Scientist: The site on this rosid Gnk2-homologous domain-containing protein mixes acidic and basic side chains with aromatic rings and stretches of backbone. How does a nanobody meet those polar needs while finding enough surface to pack against?

The target is: MNLLNMLLISLFLSGCSCRADPLWNSCNGNTNISSSSRISANIDRLLAEVVSKTALTGYIATSLGKDPDKVYGLAECRGDVSSKDCLSCIRDAAKQIRQRCPNQADARIWYDYCFLRYNKDYFVREVNTS

The starting nanobody is: QVQLVESGGGLVQAGGSLRLSCAVSGRIYSRSILGWFRQAPGKEREFVATINWNGGFILYADSVKGRFTISRDTAKNMVFLQMNSLKIEDTALYYCAVLRGGFYTEAYYPEKYDYWGQGTQVTVSS

Structure prediction before any mutation:
């Protein structure tokens, strides 16, 4: 197999066409932050914890930092996917949400197999009443 | 296919207790979501409590928090709802339901659940 064929196979597999792209994302334009802010840094640290832990039970709700820079995160996988697929989905979600919503403190991303959200404001019960 | 059979309903005085049971048969996953819902006459079916099958996630409606306890017995394929300090407004037909391959954020919404029992009546008298 020559180098070009190996690159094409790798691009096909790593192009995530084998894993679905996100179905949808939401960047809350009322929560703008600088990419150099402490909140932005805390989001990245929160996402690292989410990536490492979500697949253990398929669900995590957690927070990181101290006021006024505290951030809250939630991630979950569908109840019928393996821990491996959950991890892969959440890892991609954490990467994509930062690329798609780089300057928002409240962001959500939906995949077929998983969901990820963070916010500078507490939100775990907000959606539950509608 | 999943089948759900509720039992344990009945007539009870306000302040009393009842324990509802739900026998689950069929294929469910360790992270499948099991819920209790209720429907009073003329009202929409409303969320009461949910637990995932591996027991790592439990959620209650605000109106029942502190009075009701959801639990499960995976060896017997049973889900339970212990109802204490019952109020007249708890009177309803109580349903057990399963969301086999869903998200916890969907657990509040009855239209997301795949399988339902026939319900067991709970009547709280003054």

Colleague: At the outset, the binder's CDR3 lies along target residues E76 to G79, with CDR1 and CDR2 adding contacts nearby. Numbering is sequential along each chain, not an antibody scheme. All structures and outcomes here are computed, and none has been confirmed by experiment.

Scientist: What does the first trial, F57V+T105S, do?

Colleague: The modelled interface improves, making this the incumbent. In CDR2, the smaller V57 still rests against the target's Y59. In CDR3, S105 keeps threonine's hydrogen bonds to the target's E76 but gives up the packing. Neither adds a contact, so the gain has no clear explanation.

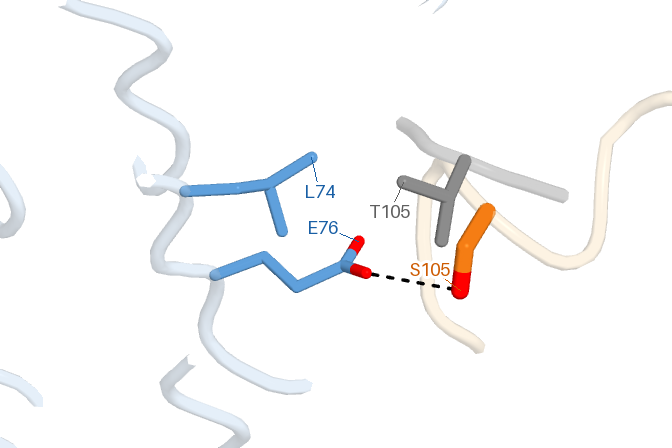
T105S beside target L74 and E76, with the old side chain gray, the new one orange and the target blue. Here and below, any dashes link polar atoms that lie close in one sampled model; the description keeps to bonds found in a majority of the models.

Scientist: And N52M+Y104F?

Colleague: This is expected to be a stronger binder, and both substitutions stay. M52 in CDR2 grazes the target's Y59 as well as T57. F104 in CDR3 retains tyrosine's packing on Y59 and its backbone hydrogen bond to E76. Less polar surroundings may suit the target's ring.

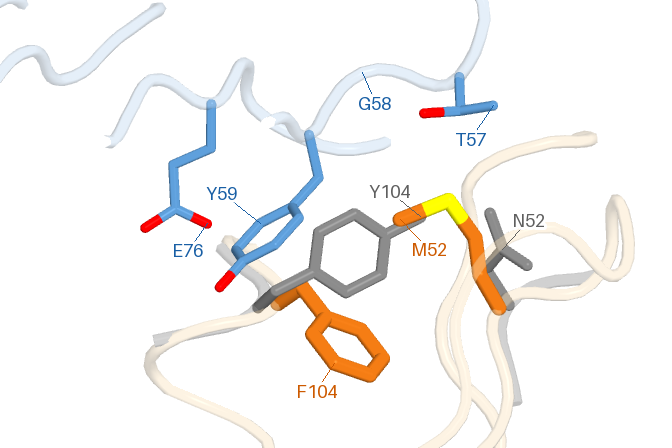
Y104F and N52M near target T57, Y59 and E76.

Scientist: What about F103D+Y108A, both in CDR3?

Colleague: Computed binding goes down sharply, so the incumbent stands. No reliable pose emerges. Binder F103 packs against the target's E76, C77, R78, Y113 and C114, whereas Y108 only brushes R125. Replacing that ring with a short acid near E76 is the likelier cause.

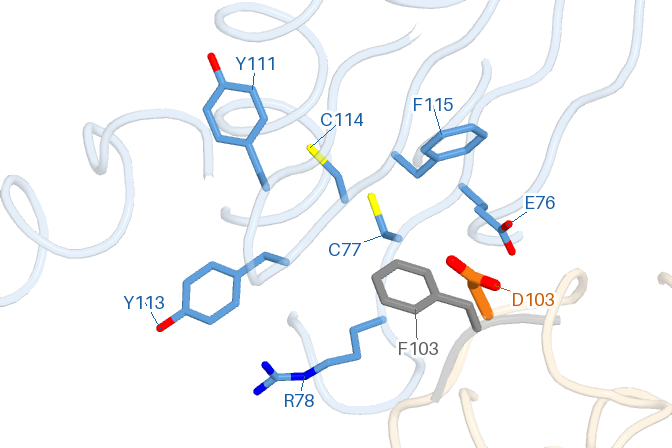
F103D laid onto the earlier pose, near target E76, R78 and Y113.

Scientist: How does M52R+S105P fare?

Colleague: The modelled interface deteriorates greatly, and both are dropped. The binder cannot be placed with confidence. Proline lacks serine's hydroxyl and backbone NH, so it probably disrupts hydrogen bonding to the target's E76. Arginine also brings a bulky charge near the target's Y59.

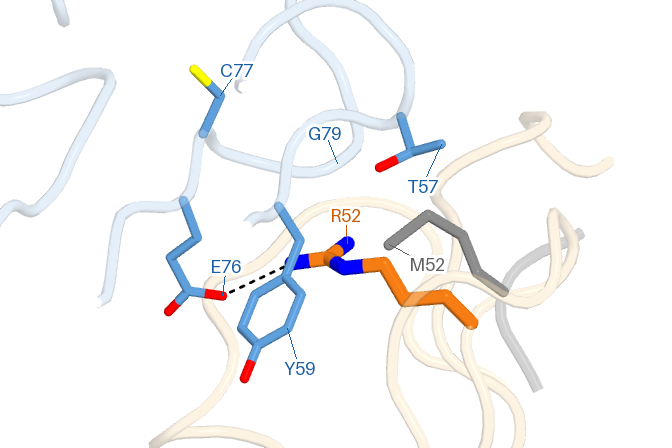
M52R near target T57, Y59 and E76.

Scientist: And G56E+F103M?

Colleague: Expect a weaker binder from this prediction, leaving the incumbent in place. E56 in CDR2 gains packing on the target's T57, but M103 loses the target's Y113. A flexible chain may fill this spot less well than a flat ring, though the added charge could matter too.

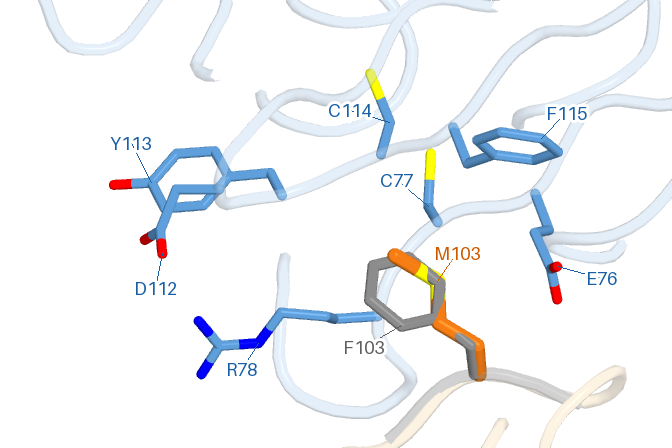
F103M among target E76, R78, Y113 and C114.

Scientist: What happens with R100V+Y108F?

Colleague: Computed binding goes down, and neither is kept. V100 in CDR3 skims the target's G79 and D80, as arginine does, while F108 loses a faint contact with the target's R125. Such marginal changes do not explain the decline.

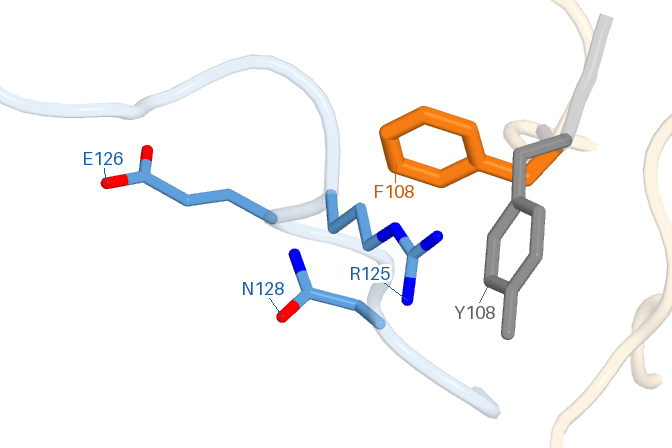
Y108F near target R125, E126 and N128.

Scientist: Take G56A+I58L, both in CDR2.

Colleague: The modelled interface improves, giving a new incumbent. Alanine packs on the target's T57, where glycine merely brushes T129. L58 loses isoleucine's backbone hydrogen bond to the target's N128 and has no consistent contact here. The new methyl may help, but glutamate also reaches T57 in a variant that fares worse.

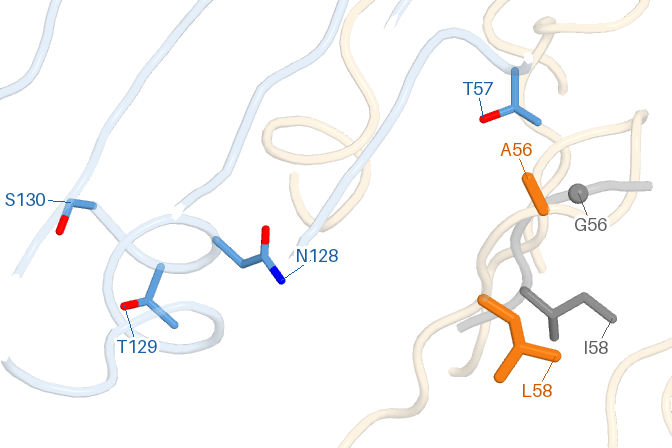
I58L and G56A near target T57, N128 and T129.

Scientist: What does R100G+Y108S do?

Colleague: Computed binding is essentially unchanged, so the incumbent remains. G100 still skims the target's G79 and D80, and position 108 makes no lasting contact before or after. Both large side chains appear dispensable here.

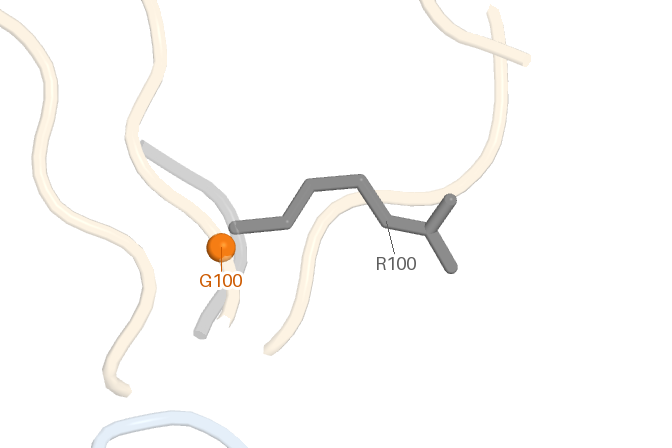
R100G, with no target residue close enough to draw.

Scientist: And Y29G+S105Y?

Colleague: The pair is expected to make a stronger binder and becomes the incumbent. G29 gives up CDR1's packing on the target's D80. Y105 loses serine's side-chain hydrogen bond to the target's E76, but keeps the backbone one and packs against W110 and F115. Binder F103 now reaches F115 too. This aromatic cluster plausibly outweighs the losses.

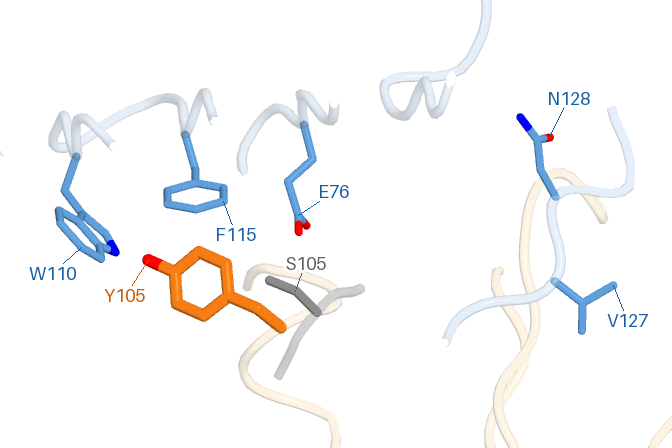
S105Y beside target E76, W110 and F115.

Scientist: What about N54D+Y105H?

Colleague: Computed binding goes down steeply, and the incumbent holds. In CDR2, D54 loses asparagine's hydrogen bond to the target's T57 backbone, perhaps because aspartate cannot donate one. H105 gains the target's L74 and a side-chain hydrogen bond to E76, but loses W110. Binder R31 also loses hydrogen bonds to the target's A55 and S83, and A56 leaves T57.

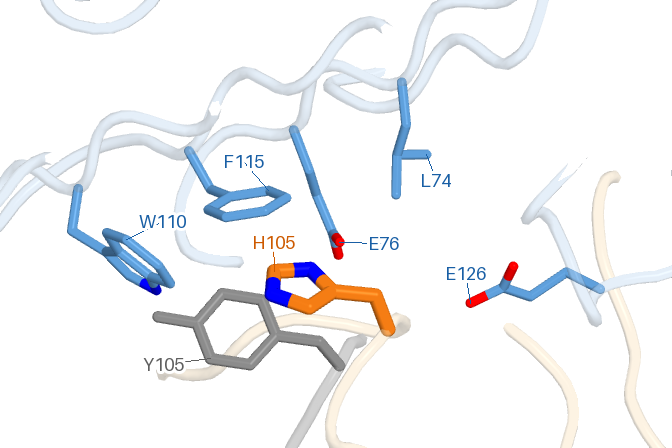
Y105H near target L74, E76, W110 and F115.

Scientist: How about G55N+L58I?

Colleague: The modelled interface deteriorates, so both are discarded. N55 trades glycine's backbone hydrogen bond to the target's T129 for bonding and packing with T57. In the current incumbent, L58 pairs backbones with the target's V127 and packs on V127 and T129; isoleucine does neither. Despite gains elsewhere, binder D62 loses its salt bridge to the target's R125, suggesting that CDR2 shifts.

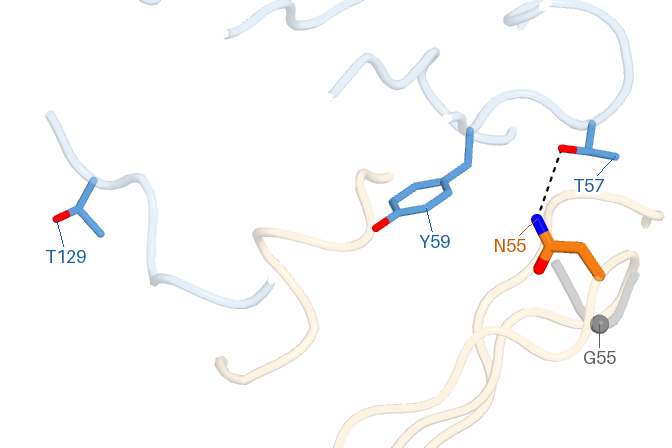
G55N near target T57, Y59 and T129.

Scientist: And N54D+G55D?

Colleague: This is expected to be a much weaker binder and is set aside. No dependable pose appears. The original residues hydrogen-bond to the target's T57 and T129, and adjacent acids may upset both those bonds and the loop's shape.

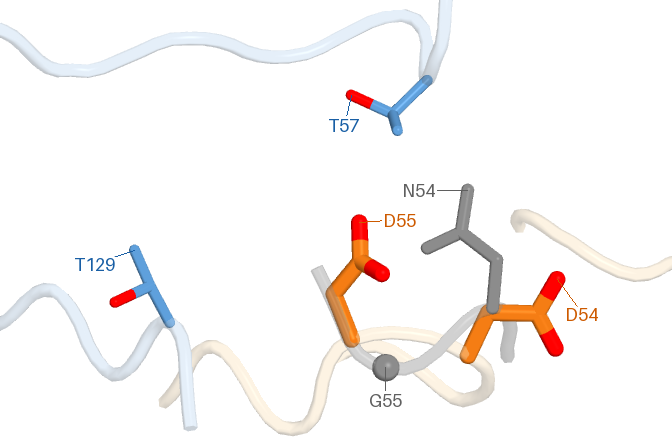
G55D and N54D near target T57 and T129.

Scientist: What does V57Y+G101Y do?

Colleague: Computed binding goes down markedly, and the incumbent stays. Y57 keeps the target's Y59 but swaps E126 for V124. In CDR3, Y101 packs on the target's D80, which glycine only brushes. Binder Y105 and Y109 gain contacts along target V127 to T129, so the added bulk may force a poorer fit despite extra packing.

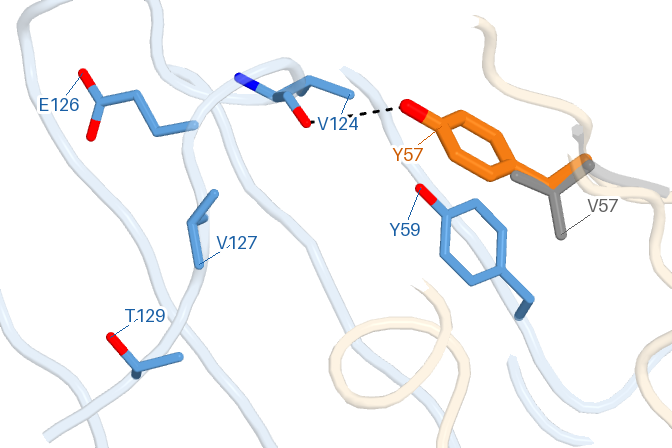
V57Y near target Y59, V124 and E126.

Scientist: And N54F+G102L?

Colleague: The modelled interface deteriorates severely, and neither is retained. The pose is too uncertain to read. Phenylalanine cannot supply N54's hydrogen bond to the target's T57. Binder G102 pairs backbones with the target's G79, a close approach that may leave no room for leucine.

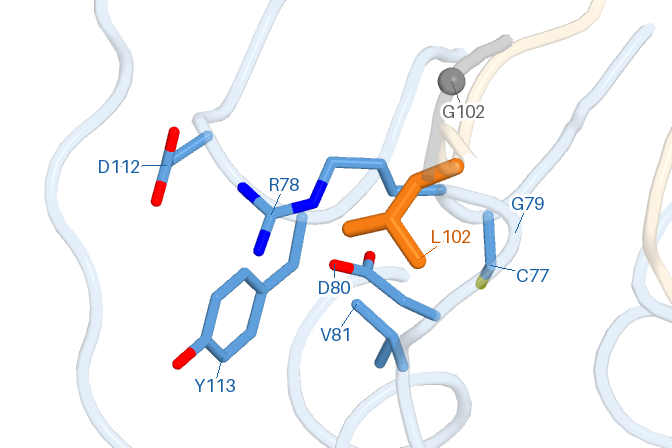
G102L laid onto the earlier pose, near target R78, G79 and D80.

Scientist: What about V57T+F103I?

Colleague: A far weaker binder is expected, so the incumbent survives. Binder T57 keeps the target's Y59 but loses E126. I103 retains the target's E76, R78 and F115 but loses C77, Y113 and C114, and the salt bridge to R125 disappears. A branched side chain probably cannot cover what the ring does.

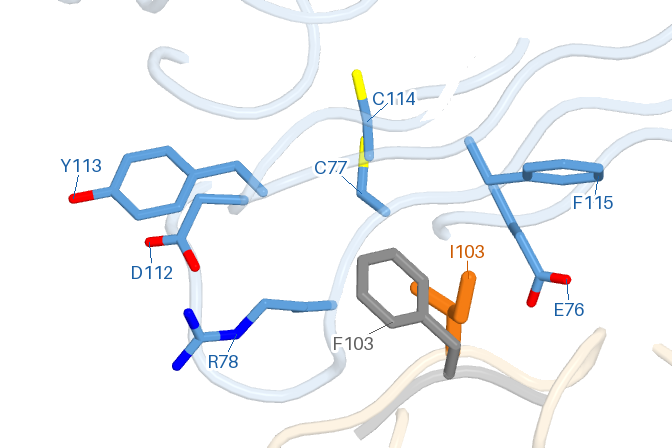
F103I among target C77, Y113, C114 and F115.

Scientist: Which design comes out best overall?

Colleague: The one carrying Y29G+N52M+G56A+F57V+I58L+Y104F+S105Y. Its predicted interface is confident and far better than the starting one.

Its sequence is: QVQLVESGGGLVQAGGSLRLSCAVSGRIGSRSILGWFRQAPGKEREFVATIMWNGAVLLYADSVKGRFTISRDTAKNMVFLQMNSLKIEDTALYYCAVLRGGFFYEAYYPEKYDYWGQGTQVTVSS

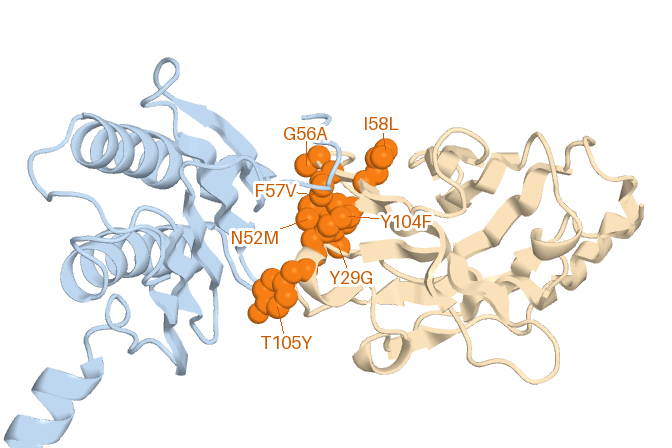
The final complex, target pale blue and binder pale orange, with side chains differing from the start as orange spheres.

Scientist: So what does this target want?

Colleague: With the caution that substitutions always come in pairs, the predictions favor an aromatic CDR3: F103 against the target's E76 to R78 and Y113 to F115, F104 on Y59, and Y105 on W110 and F115. Backbone hydrogen bonds satisfy the target's E76 and G79.

In CDR2, they favor N54's amide toward the target's T57, small residues at 55 and 56, and nonpolar M52, V57 and L58 along the target's Y59 and E126 to T129. Binder R31 adds hydrogen bonds, and D62 pairs with the target's R125.

They disfavor acids at binder positions 54 to 56, losing the ring at 103, proline at 105, and bulk at 101 or 102.